# Side-chain substitutions in a minibinder for an LppX_LprAFG lipoprotein

A methionine stands out on this target, a greasy side chain in a loop of an otherwise largely polar site, near a strand surface rich in glutamates. The target is an LppX_LprAFG lipoprotein from Actinomycetes, possibly one domain of it, and the binder is a 69-residue, two-helix miniprotein. All structures and binding outcomes here come from computational prediction rather than measurement.

Target sequence: MRIRSSHGRWLLAVVAASALLASCTSESDVDMDELGQQLNEDGQTIVDEFDTNEPRGGHITSTSPGADASTDEECGDGGVQRRWTHEFSFAWPGDPTNDDHVNDSFNGALDFLSSVLNPLGYSAERSDMGQGAKPRTAVYVRTATDEEIELEFRVDFELAANQADDETITADFTLTGTTECVGADG

Starting design: NEERDYYYGLAQRLEEIFAEERRRIRAAFKRSKKGGTPEEVEFLKDLLRDFEEFHRDFNEAFLEFIRAL

Computed backbone of the complex, before any changes:
Amino acid sequence: MRIRSSHGRWLLAVVAASALLASCTSESDVDMDELGQQLNEDGQTIVDEFDTNEPRGGHITSTSPGADASTDEECGDGGVQRRWTHEFSFAWPGDPTNDDHVNDSFNGALDFLSSVLNPLGYSAERSDMGQGAKPRTAVYVRTATDEEIELEFRVDFELAANQADDETITADFTLTGTTECVGADG
Amino acid sequence: NEERDYYYGLAQRLEEIFAEERRRIRAAFKRSKKGGTPEEVEFLKDLLRDFEEFHRDFNEAFLEFIRAL
């Protein structure tokens, strides 16, 4: 068969190039490093706000190194998610053996967490309010600025195993920021 | 404090309702990206954004009410 027309070959080349460009564009639509930067910025905002503006007189007593590191992890079938983690300890005035004092401080922390994350676009999916001195979990989610990838912050905290005295309540916080699984087939 | 704990319990039940509805909207949005029209995708993206904003505004107002107790 003679392919007589150079127009036919040109049209096939254009279609093939368009399909390749569309495929490459689809695969490059998600920037995991940009999402990791967003998680780092939002996570650092939580830490800075607790250190500076917690209204119940609390303060950070220790913090883990390496809070600026996020890593990609495998998830689903061939997908990847970005994870950012940070730990800090936080202290309020109060008696750690008094369940009402601990309950008030922990509820205050969860309330304050909302005041930090809501302006950043996060909505609570879980917030363990009113549970005495029990360990607490909060889960906050948003759709990222591009409105296509979900970001999650999980905040877990509980009384520290060692308390300095009966006038200071110390809790250990773990912050975990993640993206949803990206690139999985389903 | 007993009164506040009661309303904290109510807030948790409300959060469960909001979280479930958010998940439903987001699932529909993700389905639309696989087989929907651009108009359907944009509508669900806007709906999800508006629902998340409403949820945040409601939470803020409810916690302000509880703090005043």

Initially, binder helix 1 runs from the target's Asn103 and that methionine, Met129, to its acidic Glu125, Glu148, Glu150 and Glu180. Helix 2 lies against target Ser123, Asn118 and Asp111. Each variant is built on the current lead and compared with it.

## Gln12Glu

Gln12Glu, in helix 1, is predicted to bind far more weakly, and is dropped. The binder's glutamine lightly touches target Ser127, Asp128, Met129 and Gln131, whereas the variant yields no reliable pose. Glutamate cannot donate hydrogen bonds as the amide can, and it brings negative charge near target Asp128; either could explain the loss.

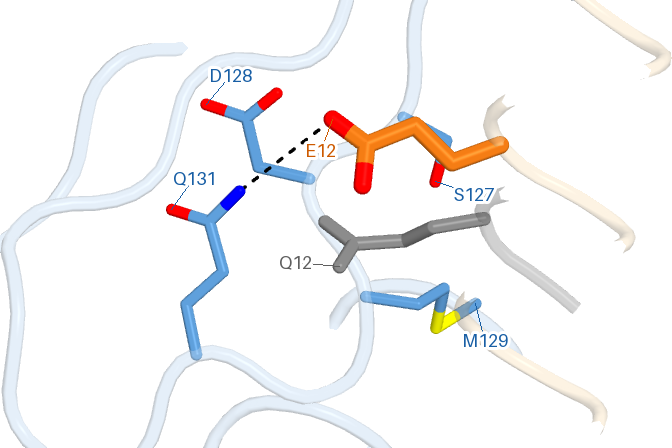
Gln12Glu beside target Ser127, Asp128, Met129 and Gln131, with the old side chain gray, the new one orange and target residues blue. In every panel, a dashed line is a polar contact in that particular model; only those that persist from model to model count as bonds in the text.

## Lys45Arg

With Lys45Arg in helix 2, predicted affinity rises. The lysine has no stable partner on the target, but the arginine forms a salt bridge with target Glu148, probably helped by its longer reach and broad guanidinium group. Although binder Arg22 loses its bridge to target Glu125, this variant becomes the current lead.

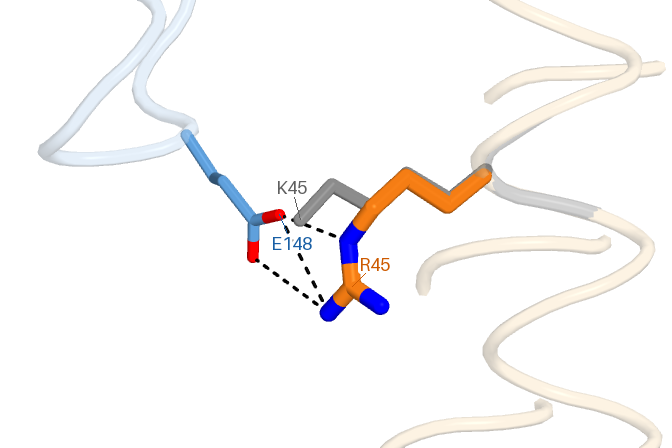
Lys45Arg near target Glu148, with the old binder overlaid on the new pose.

## Lys30Phe

Lys30Phe, in helix 1, is predicted to bind much worse and is not kept. The lysine pairs with target Glu180; with phenylalanine, the binder cannot be placed with confidence. An aromatic ring offers no counter-charge to the carboxylate, which is the likely problem.

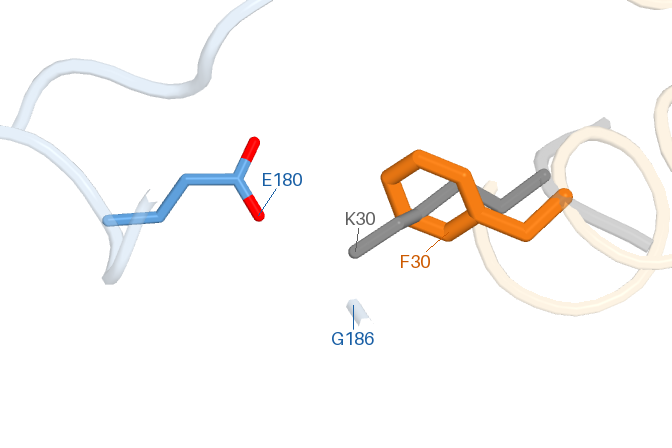
Lys30Phe near target Glu180 and Gly186, with the variant overlaid on the earlier pose.

## Phe29Arg, Lys34Val and Leu63Ile

Together, Phe29Arg, Lys34Val and Leu63Ile make predicted affinity fall sharply, so the lead stands. In helix 1, position 29 trades packing against target Glu148 for a salt bridge, while position 34 gives up a bridge to target Asp185. In helix 2, Ile63 rests against target Asp111, which the leucine only grazes.

The binder shifts, losing hydrogen bonds from its Glu15 to target Ser127 and from its Glu52 backbone to target Ser123. No single substitution can be blamed, but a new salt bridge evidently guarantees nothing.

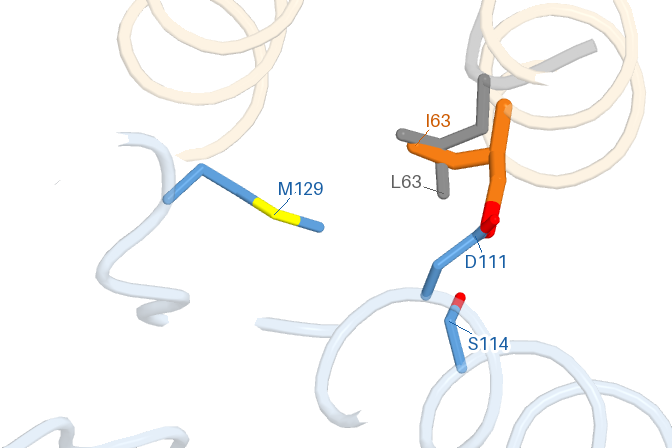
Leu63Ile beside target Asp111, Ser114 and Met129.

## Glu15Ile

Glu15Ile, in helix 1, is predicted to bind more tightly and becomes the current lead. The glutamate touches target Ala124 and hydrogen-bonds to the backbone of Ser127; the isoleucine instead lies along target Ala124, Glu125 and Arg126. Covering this strand with a branched hydrophobe, while removing a negative charge from an acidic neighborhood, plausibly outweighs the lost bond.

In the adjusted pose, binder Gln12 meets target Ser127 and binder Arg22 regains target Glu125. Binder Arg26 and Glu52 lose their hydrogen bonds to target Thr143.

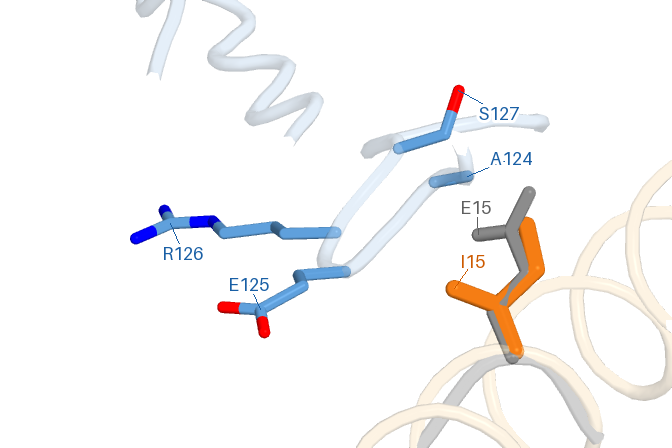
Glu15Ile against target Ala124, Glu125, Arg126 and Ser127, with the old binder overlaid on the new pose.

## Arg31Ala

Arg31Ala, in helix 1, leaves predicted affinity about the same and is not adopted. The arginine lies against target Leu21, Ala22 and Ser23 and hydrogen-bonds to the Ala22 backbone. Alanine keeps none of this and the pose moves, suggesting that these contacts near the target's N-terminus contribute little.

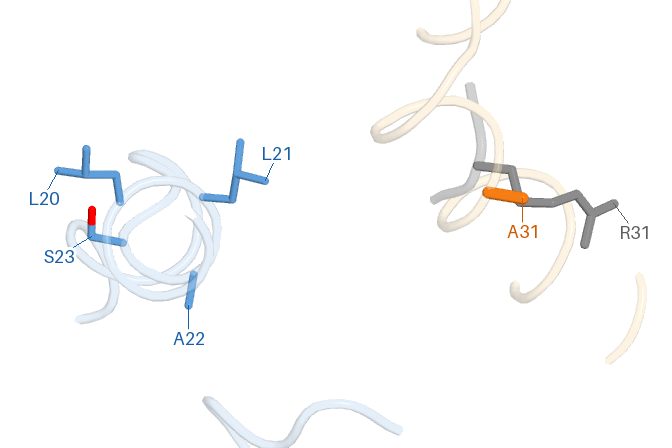
Arg31Ala beside target Leu20, Leu21, Ala22 and Ser23.

## Lys34Glu

Predicted binding hardly changes with Lys34Glu, so the lead keeps its lysine. That helix 1 residue now touches target Thr25, while the glutamate, in a shifted pose, finds no lasting partner. Tolerance of a charge reversal suggests a peripheral position.

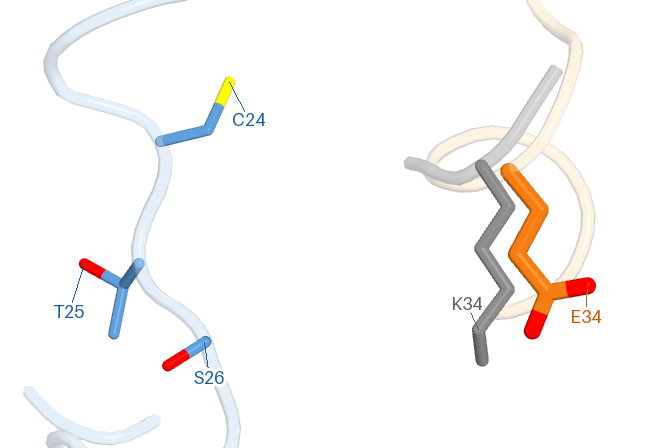
Lys34Glu near target Cys24, Thr25 and Ser26.

## Arg22Phe, Arg45Gln and Phe54Leu

The variant combining Arg22Phe, Arg45Gln and Phe54Leu is predicted to bind far worse and is discarded. Binder Arg22, in helix 1, bridges target Glu125 and Glu150 and rests on Val141; phenylalanine only brushes target Glu125 and Thr143. In helix 2, Gln45 loses the bridge to target Glu148, and neither residue at position 54 engages the target. The pose shifts. Removing positive charge from the acidic patch is the likeliest cause, though the substitutions are not separated.

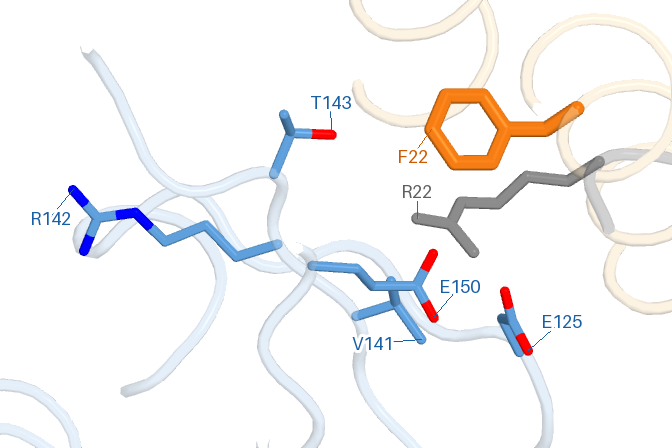
Arg22Phe among target Glu125, Val141, Arg142, Thr143 and Glu150.

## Asp5Tyr, Glu21His and Lys34Leu

Predicted affinity falls with Asp5Tyr, Glu21His and Lys34Leu, all in helix 1, and none is carried forward. Tyr5 retains the aspartate's hydrogen bond to target Asn103 and adds packing there. Position 21 stays clear of the target, and Leu34 loses the touch on target Thr25. As the binder moves, its Arg26 and Glu52 regain hydrogen bonds to target Thr143. These contacts do not explain the decline.

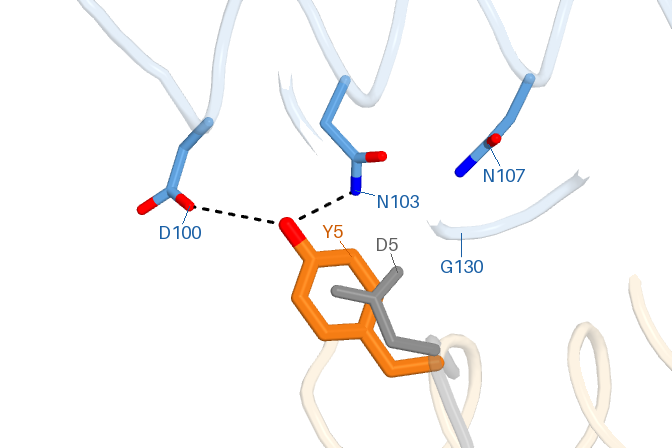
Asp5Tyr near target Asp100, Asn103, Asn107 and Gly130.

## Arg22Phe, Arg26Tyr and Arg56Thr

With Arg22Phe, Arg26Tyr and Arg56Thr, the binder is predicted to bind much more weakly, and the lead is retained. In helix 1 of the lead, Arg22 pairs with target Glu125 and Glu150, while Arg26 pairs with target Glu150 and Glu180 and hydrogen-bonds to the Glu148 backbone. Arg56, in helix 2, spreads over target Asn118, Gly121, Tyr122 and Ser123 and bonds to the Gly121 backbone.

No dependable pose emerges without these arginines. The replacements are uncharged, which probably suits this surface poorly, but their individual costs are unknown.

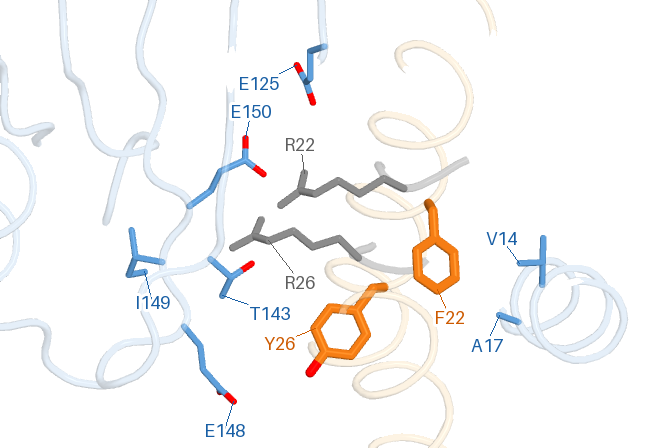
Arg26Tyr and Arg22Phe near target Glu125, Thr143, Glu148, Ile149 and Glu150, with the variant overlaid on the earlier pose.

## Glu60Asp

Glu60Asp, in helix 2, is predicted to bind about as well as the lead and is set aside. Both acids merely skim target Asn118, so shortening the side chain presumably costs little. The pose adjusts and binder Arg56 gains a hydrogen bond to target Ser123, without evident benefit.

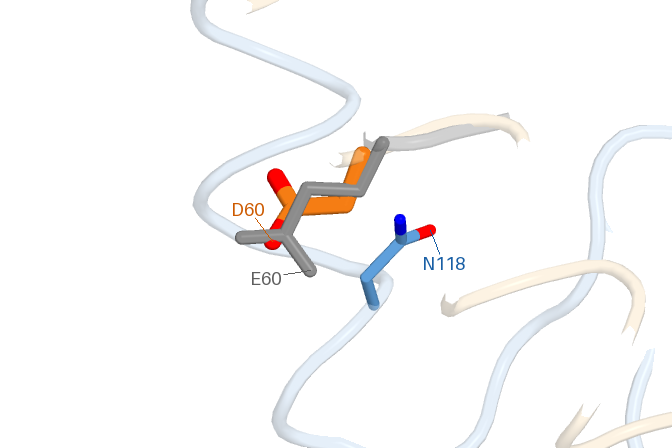
Glu60Asp beside target Asn118.

## Gly9Leu, Asn59His and Leu63Met

Gly9Leu, Asn59His and Leu63Met together raise predicted affinity, and all three enter the current lead. In helix 1, Leu9 reaches lightly toward target Met129, Gly130 and Gln131, where glycine makes no lasting contact. In helix 2, Asn59 only grazes target Ala124, whereas His59 sits against target Tyr140. Met63, like the leucine, lies against target Asp111 and Met129.

The pose shifts. Contact between rings, a flexible methionine and a helix stabilized by replacing glycine could each help, but the credit belongs to the set.

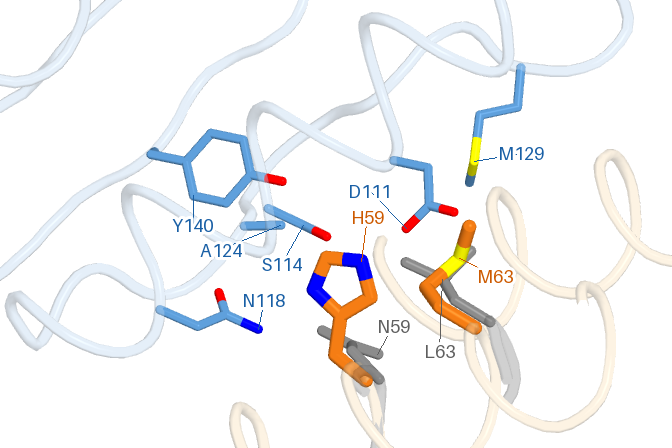
Leu63Met and Asn59His among target Asp111, Ser114, Asn118, Ala124, Met129 and Tyr140.

## Leu10Lys, Ala11Leu and Phe29Leu

Predicted affinity holds steady with Leu10Lys, Ala11Leu and Phe29Leu, all in helix 1, and the lead is unchanged. Position 10 remains out of contact, and position 11 only brushes target Met129 either way. Leu29 loses the ring's contact with target Glu148, and binder Arg67 stops packing against target Asp111. Neither contact appears essential, unless the changes offset one another.

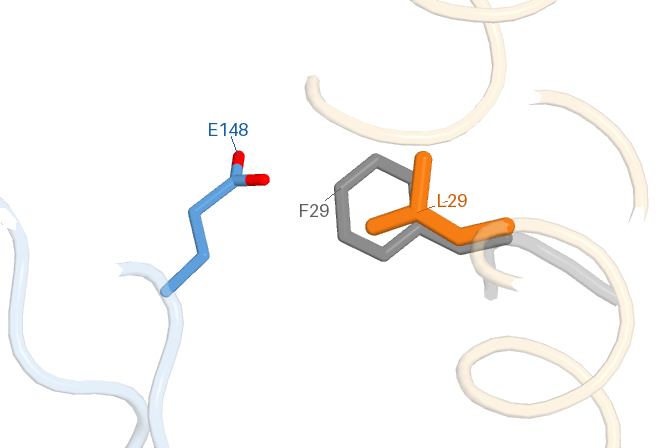
Phe29Leu near target Glu148.

## Asp5Asn

Asp5Asn makes no clear difference to predicted binding and is not taken up. Early in helix 1, the asparagine preserves the hydrogen bond to target Asn103 and also touches target Gly130, bonding to its backbone as an amide can. Binder Leu9 settles against that glycine too. The added contacts apparently bring little net gain.

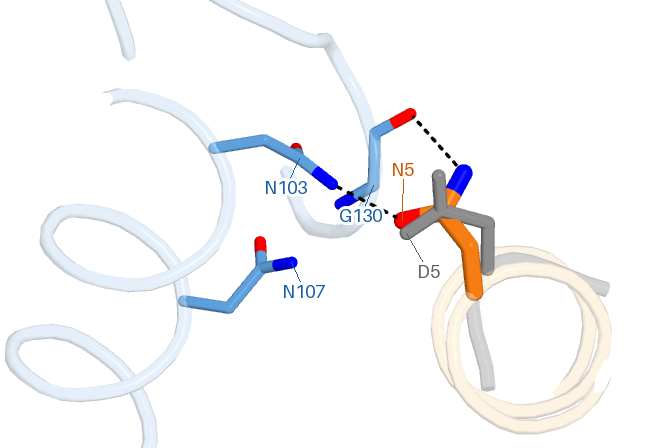
Asp5Asn beside target Asn103, Asn107 and Gly130.

## Leu9Phe, Glu16Asp and Met63His

A large fall in predicted affinity follows Leu9Phe, Glu16Asp and Met63His, so the lead stays. In helix 1, Phe9 loses the leucine's light contact with the target's Met129 loop, and Asp16 skims target Glu125 as the glutamate does. In helix 2, His63 keeps the packing against target Asp111 and Met129 and adds a hydrogen bond to Asp111.

The binder moves, and its Arg26 and Glu52 recover bonds to target Thr143. However, binder Gln12 loses its hydrogen bonds to target Met129 and Gln131, and binder His59 leaves target Tyr140. Those losses may explain the result, though the responsible substitution is unclear.

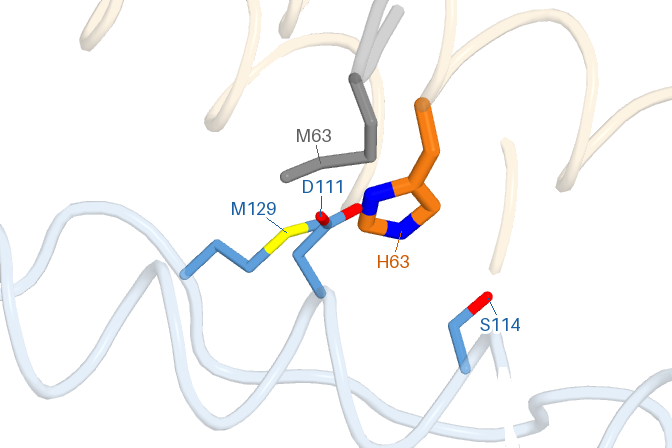
Met63His beside target Asp111, Ser114 and Met129.

## Gln12Ile, Leu48Arg and Glu52Lys

The combination of Gln12Ile, Leu48Arg and Glu52Lys is predicted to bind far more weakly and is dropped. Gln12, in helix 1, hydrogen-bonds to target Gln131 and the Met129 backbone; isoleucine cannot, and only grazes target Arg126 and Asp128. In helix 2, Arg48 loses the leucine's slight contact with target Thr143. Lys52 brushes that threonine but lacks the Glu52 backbone bond to target Ser123.

In the altered pose, binder Phe29 and Arg45 release target Glu148, and binder His55 no longer rests on target Ser123. The outcome fits a need for glutamine at position 12, without isolating it.

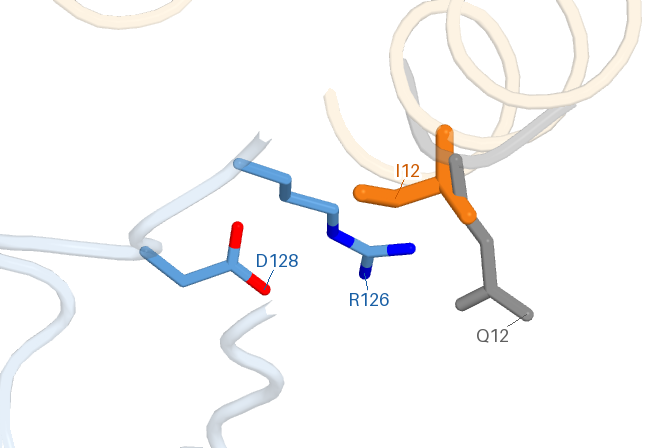
Gln12Ile near target Arg126 and Asp128, with the old binder overlaid on the new pose.

## The resulting design

The best design overall carries Gly9Leu, Glu15Ile, Lys45Arg, Asn59His and Leu63Met. It is predicted to bind far better than the starting design, with a confidently modelled interface.

Final sequence: NEERDYYYLLAQRLIEIFAEERRRIRAAFKRSKKGGTPEEVEFLRDLLRDFEEFHRDFHEAFMEFIRAL

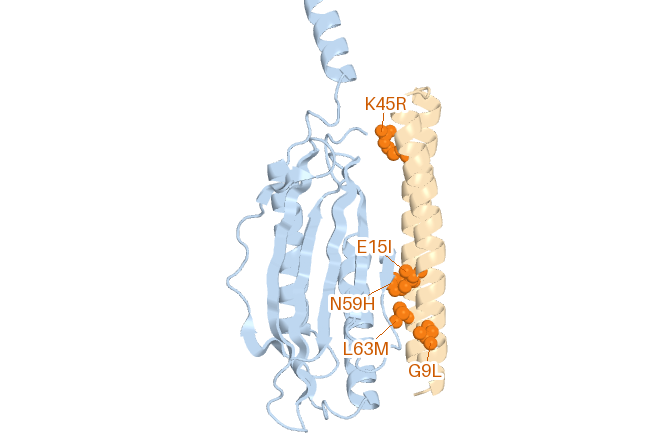
The whole final complex, with the target pale blue, the binder pale orange and side chains that differ from the start as orange spheres.

## What this target wants from a binder

The predictions favor long, positive side chains facing the target's Glu125, Glu148, Glu150 and Glu180. Binder Arg22, Arg23, Arg26, Lys30, Lys33 and Arg45 supply them, with single substitutions directly supporting Lys30 and Arg45. Along target Ala124 to Arg126, a branched hydrophobe is preferred to an acid at binder position 15. At position 12, the predictions favor glutamine, whose neutral amide bonds to the target's Met129 loop.

Binder Tyr8 and Met63 cover target Met129, and binder His59 meets target Tyr140, although Leu9, His59 and Met63 are supported only as a group. Binder Glu52, His55 and Arg56 hold the region around target Ser123. Binder Arg67 pairs with target Asp111, and either aspartate or asparagine at position 5 serves target Asn103. Positions 31, 34 and 60 tolerate the single substitutions tried.

The predictions argue against an acid at position 12 and against trading the charges over the glutamate patch for aromatic rings. They also caution against judging a substitution by its own new contacts, since a local gain can accompany a shift that costs contacts elsewhere.